Mutations in a minibinder against an IrrE N-terminal-like domain-containing protein

A tyrosine on a β-strand sits at the center of the binding site on this target, an IrrE N-terminal-like domain-containing protein from Acidobacteriota. The binder is a 64-residue miniprotein. All structures and binding effects described here are computed, and none is measured.

Target sequence: MMKAFETANQVIETYGTRDCFIIAEKAGVKIVYENWHPVTIGEYDRKAKMIRVNLRALTENKYSKKAVIAHELGHFFAAEFNLSRIDEETFAVEFAKKLTNVDDGSI

Starting binder sequence: MQEFSKKEVLKLAKKLGLYDFSGYDLDDIIVILDKEEKEYIVIFKENGVEVELRIAVKDLEAAQ

A model of the two together, with the target as the first chain:
Amino acid sequence: MMKAFETANQVIETYGTRDCFIIAEKAGVKIVYENWHPVTIGEYDRKAKMIRVNLRALTENKYSKKAVIAHELGHFFAAEFNLSRIDEETFAVEFAKKLTNVDDGSI
Amino acid sequence: MQEFSKKEVLKLAKKLGLYDFSGYDLDDIIVILDKEEKEYIVIFKENGVEVELRIAVKDLEAAQ
Repeated sequence: MMKAFETANQVIETYGTRDCFIIAEKAGVKIVYENWHPVTIGEYDRKAKMIRVNLRALTENKYSKKAVIAHELGHFFAAEFNLSRIDEETFAVEFAKKLTNVDDGSI
Repeated sequence: MQEFSKKEVLKLAKKLGLYDFSGYDLDDIIVILDKEEKEYIVIFKENGVEVELRIAVKDLEAAQ
């Protein structure tokens, strides 16, 4: 929690914004909308430096594009901490919460 | 593999419930066919930032 919050604060200060679209652009992270099986909502593809958003999963209006993109940015910024899979997911949830100033604990 | 025009791709994207481009100037949207991946890549701006929408050719064929 504290490490993700600290990272989100550093990101906001560095890029001058909470806007996840602008942060992704400035960090060189591409945003791609796709239509695949609805099991997965979104993904950060580390090799391609790309956030993939599954629009099929969003059609149920459960998740906003901004919430998904902020979560996946959490995975991008978590890279330096070499976290376990579970800890990285926790980091991404907490990062997105702090970045967007909204409790998104369901993602 | 069927090929689709720019206008057809954008129309079918709406029909598929993926994106509604009706508020966009057509000239501000780029549509590319990736024959290797068998998908259309729609490049446009959202919230001032360039984004892509990728649609499998097979999904367009099924929706027409």

The binder's third strand pairs with the target strand bearing that tyrosine, Y33, while binder loops reach toward neighboring helices. Each step mutates the template, meaning the best design so far, and is compared with it.

Step 1 makes Y19W in a binder loop, where the tyrosine rests against target Y33. Predicted binding is stronger, and W19 enters the template. The tryptophan keeps Y33 and also reaches target L55 and K65, so its larger ring probably covers more nonpolar surface. Elsewhere, binder E52 settles against target K30, while binder F44 and V51 lose touch with target Y33 and F21, respectively.

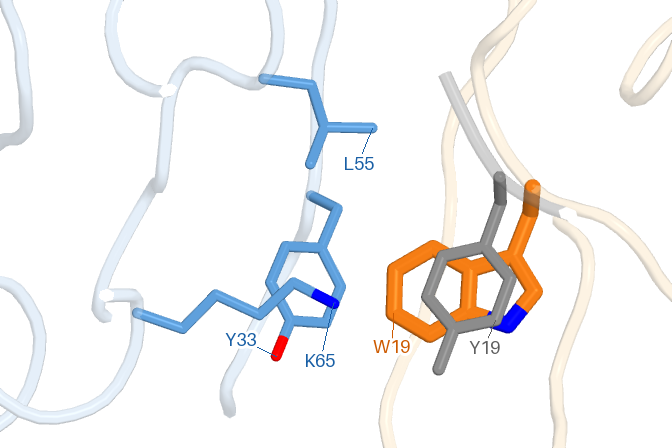
Y19W beside target Y33, L55 and K65, with the old side chain gray, the new one orange and target residues blue. The close-ups each come from a single predicted structure, whose polar contacts are dashed; some don't hold up in repeat predictions, and the text doesn't count them.

Step 2 combines W19Y with K58E. The tryptophan touches target Y33, L55 and K65, whereas K58, in the binder's second helix, has no steady target contact. The variant is predicted to bind more weakly and is set aside. The contact changes of step 1 reverse, and E58 makes no lasting contact. Losing the larger ring is the likely cause, although K58E may contribute.

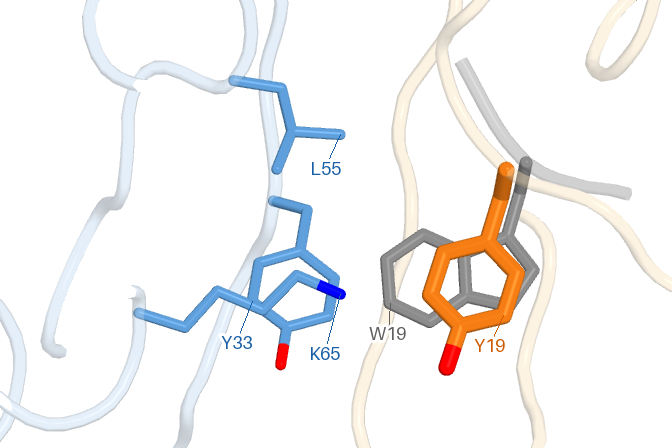
W19Y with target Y33, L55 and K65.

Step 3 introduces E46L on the binder's second strand. The glutamate lies against target F21 and Y33, hydrogen-bonds to Y33 and forms a salt bridge with target K65. Predicted binding is much weaker, and no reliable bound arrangement emerges. Leucine can supply neither polar interaction, which suggests that the carboxylate helps anchor the binder.

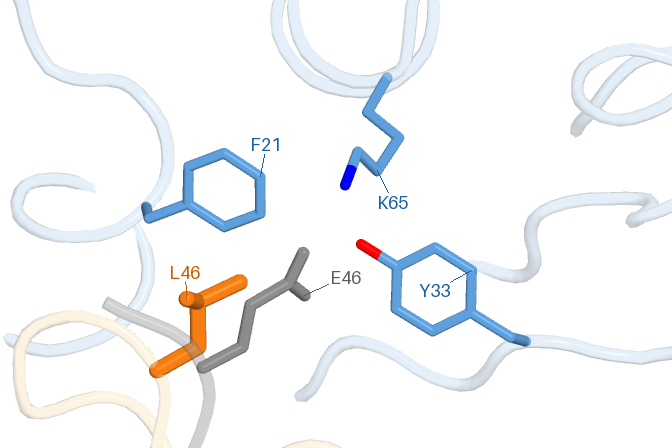
E46L with target F21, Y33 and K65.

Step 4 pairs G48Q with V49I. Binder loop residue G48 only grazes target E25, and V49, on the third strand, meets F21, I22 and E25 of a target helix. The pair is predicted to destabilize the complex greatly, leaving the binder's position uncertain. The turn may need glycine's flexibility, or isoleucine may crowd the helix; the effects cannot be separated.

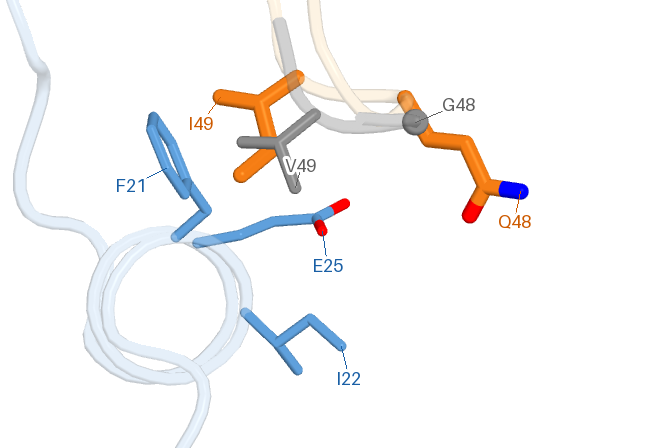
G48Q and V49I with target F21, I22 and E25.

Step 5 makes L18F and V51A. In the binder, loop residue L18 touches target N35 and L55, and third-strand V51 touches target I31 and Y33. This design is predicted to bind far more weakly, and it cannot be placed with confidence. A bulkier loop residue, a smaller strand residue or both could be responsible.

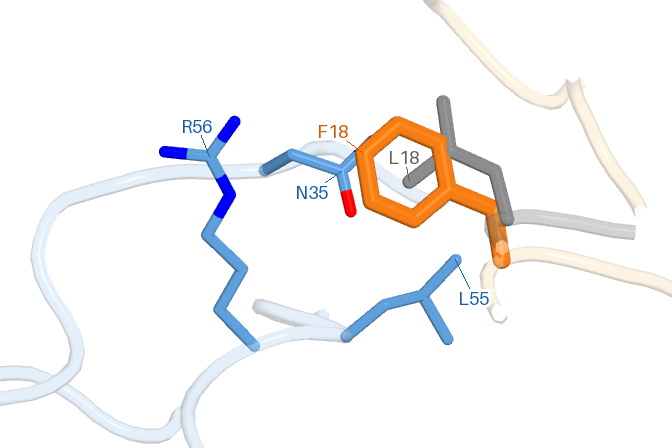
L18F with target N35, L55 and R56.

Step 6 takes V51A alone, shortening the side chain that meets target I31 and Y33. Predicted binding is much weaker. Alanine retains Y33 but loses I31, and binder E52 no longer lies against target K30. Valine's methyl groups apparently fill space beside the paired strands. This mutation could account for step 5, leaving the effect of L18F unknown.

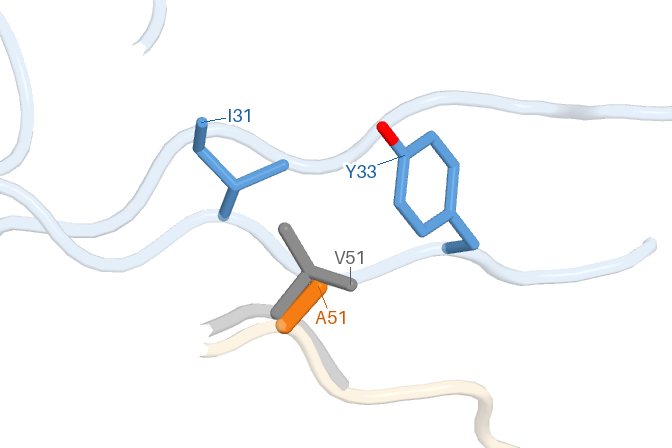
V51A with target I31 and Y33.

Step 7 places E52I and R54T on the binder's third strand. E52 forms a salt bridge with target K30, touches V32 and makes backbone hydrogen bonds with I31 and Y33. R54 touches target V32 and bonds to the Y33 backbone, but lies near the like charges of target K30 and R52. Together the mutations are predicted to destabilize the complex severely, and no dependable pose remains. Both new residues suit strands, so the lost salt bridge or arginine packing is a plausible cause.

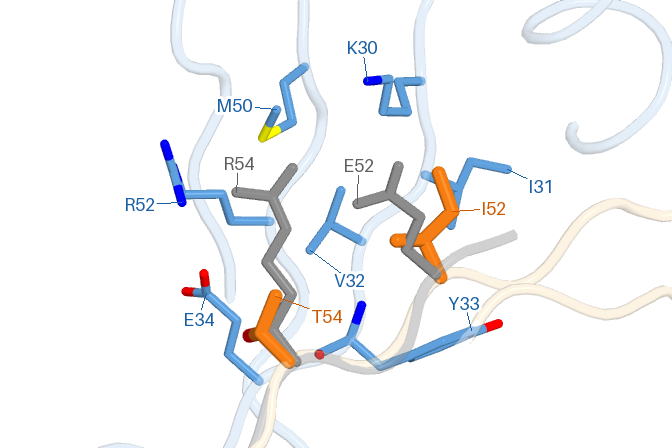
E52I and R54T laid onto the earlier design's pose, with target K30, I31, V32, Y33, E34, M50 and R52.

Step 8 makes E46F, replacing the glutamate that engages target F21, Y33 and K65. The variant is predicted to bind much more weakly, with its placement unresolved. As with leucine, a nonpolar side chain seems unable to replace the hydrogen bond and salt bridge, even beside aromatic neighbors.

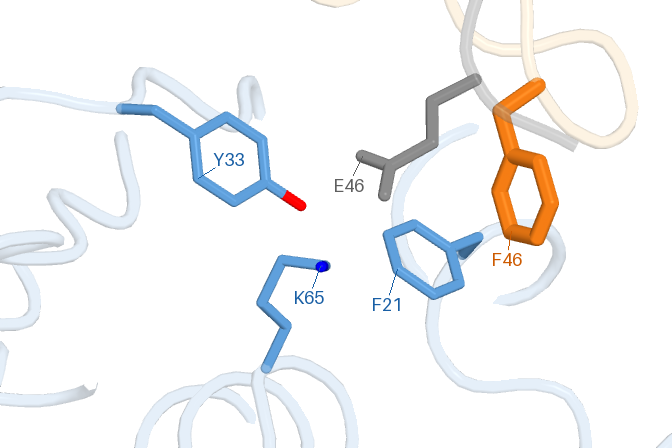
E46F with target F21, Y33 and K65.

Step 9 converts acids to amides with D34N and E39Q. D34, on the binder's first strand, has no steady target contact; E39, on its second, lies near the like-charged target E34. The pair is predicted to stabilize the complex, and both mutations join W19 in the template. Neither amide touches the target consistently. Relief of repulsion from target E34 is a reasonable explanation, but neither mutation is tested alone.

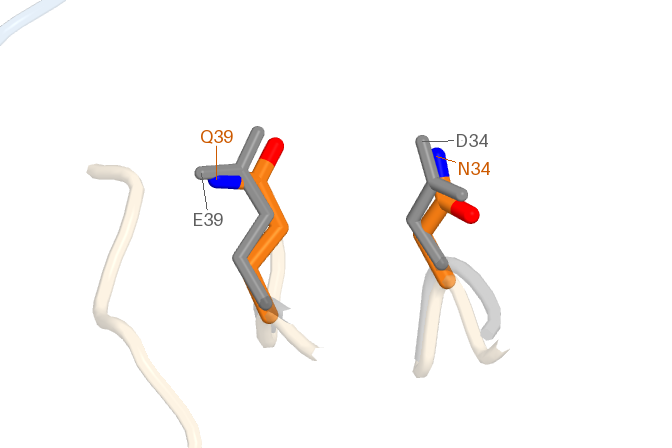
D34N and E39Q, with no target residue close enough to be drawn.

Step 10 combines L18R and E52M. The leucine contacts target N35 and L55, and the glutamate pairs with the target strand and forms the salt bridge to target K30. Predicted binding is far weaker, and the modelled arrangement is unreliable. Methionine cannot keep the salt bridge, and arginine brings charge next to nonpolar L55, so either could be costly.

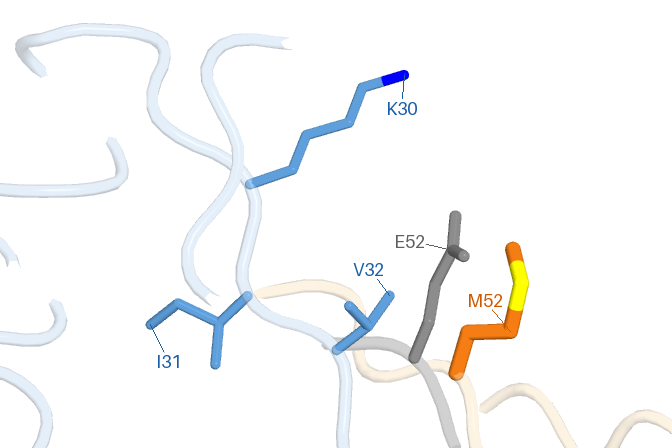
E52M with target K30, I31 and V32.

Step 11 makes E46D, shortening the acid that meets target F21, Y33 and K65. The design is predicted to bind more weakly. Aspartate preserves those contacts, including the hydrogen bond and salt bridge. Binder F44 regains target Y33, but binder V49 loses target I22. The shorter reach may shift the binder, suggesting that length matters alongside charge.

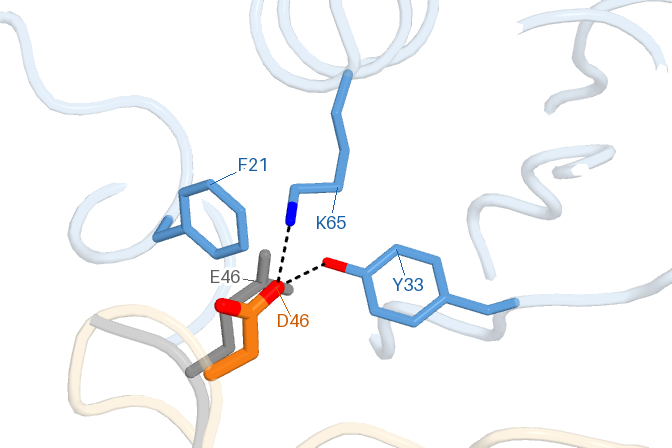
E46D with target F21, Y33 and K65.

Step 12 introduces N47S in a binder loop, where asparagine leans on target F21. Predicted binding is essentially unchanged, and the template keeps N47. Serine also touches F21, so this contact apparently does not require an amide.

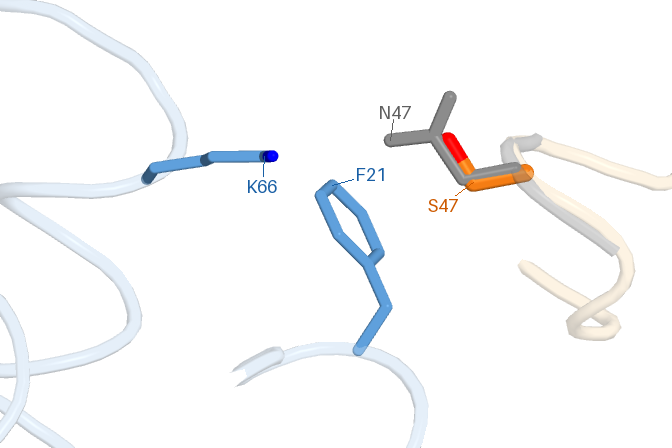
N47S with target F21 and K66.

Step 13 makes V51I, adding a methylene group to the side chain against target I31 and Y33. This is predicted to destabilize the complex greatly, and no trustworthy pose is obtained. Taken with the alanine result, it suggests a space closely matched to valine.

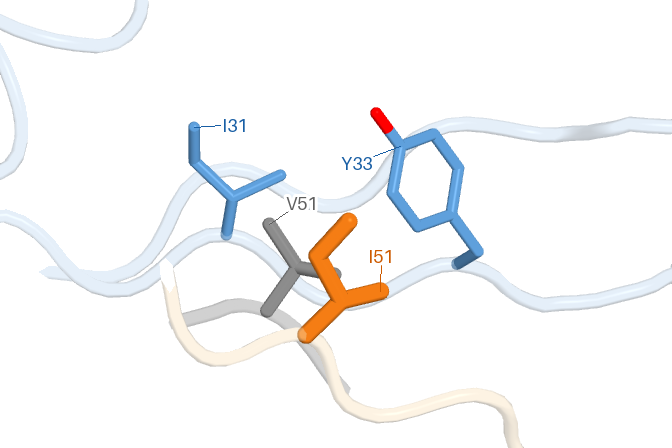
V51I with target I31 and Y33.

Step 14 joins L18M with R54L. L18 touches target N35 and L55; R54 now touches target M50 as well as V32, still near target K30 and R52. Predicted binding is much weaker. Both new residues gain contact with target E34, and the backbone bond to Y33 survives. However, L54 misses target M50, and binder V49 loses target I22. Lost packing may outweigh the relief of charge repulsion, though neither mutation can be singled out.

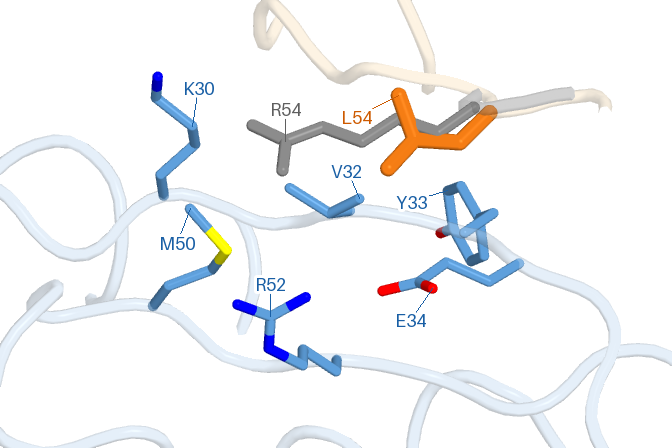
R54L with target K30, V32, Y33, E34, M50 and R52.

Step 15 makes V51W at the valine facing target I31 and Y33. The variant is predicted to bind far more weakly and has no well-defined placement. The indole probably overfills the space and disturbs strand pairing.

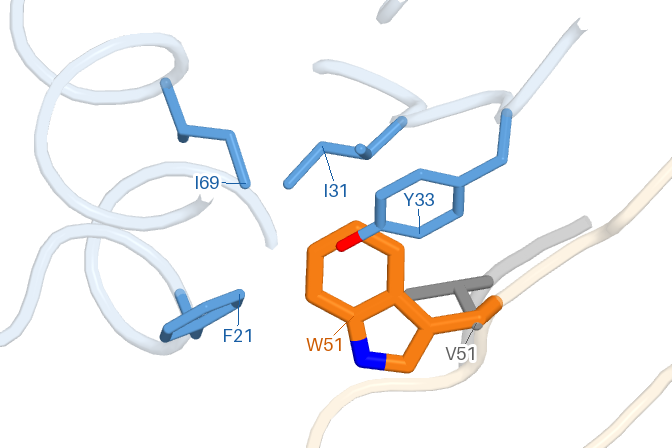
V51W with target F21, I31, Y33 and I69.

Step 16 combines V49I and R54W. The valine meets target F21, I22 and E25, and the arginine lies across target V32 and M50. Predicted binding is again much weaker, with no convincing bound structure. Added bulk at either position could be responsible, since neither mutation is examined alone.

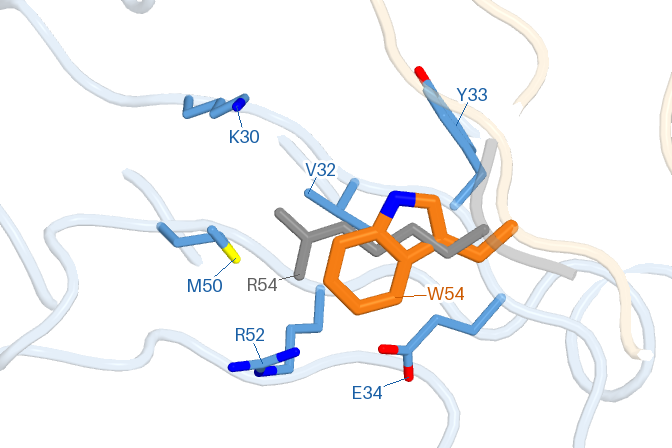
R54W with target K30, V32, Y33, E34, M50 and R52.

The best design is the template from step 9, carrying Y19W, D34N and E39Q. It is predicted to bind much more tightly than the starting binder, and its interface is modelled with confidence.

Final binder sequence: MQEFSKKEVLKLAKKLGLWDFSGYDLDDIIVILNKEEKQYIVIFKENGVEVELRIAVKDLEAAQ

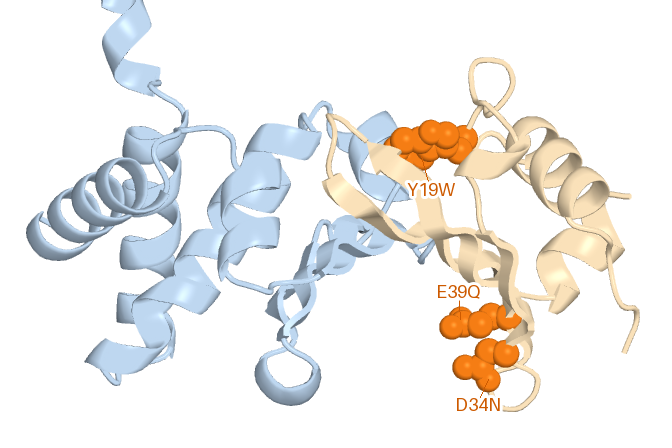
The final complex, with the target pale blue, the binder pale orange and side chains that differ from the start as orange spheres.

For this target, the predictions favor a binder strand paired with target I31 to Y33, with close-fitting side chains around Y33. They favor tryptophan at binder position 19, spanning target Y33, L55 and K65; glutamate at 46, engaging target Y33 and K65; and valine at 51, against target I31. Binder position 47 accepts asparagine or serine, and neutral amides at 34 and 39 are favored as a pair. Binder L18, G48, V49, E52 and R54 are best retained, although the evidence comes only from combined mutations. The predictions argue against nonpolar or shorter residues at 46, against smaller or larger ones at 51, and against assuming that a nearby like charge is reason enough to replace a well-packed side chain.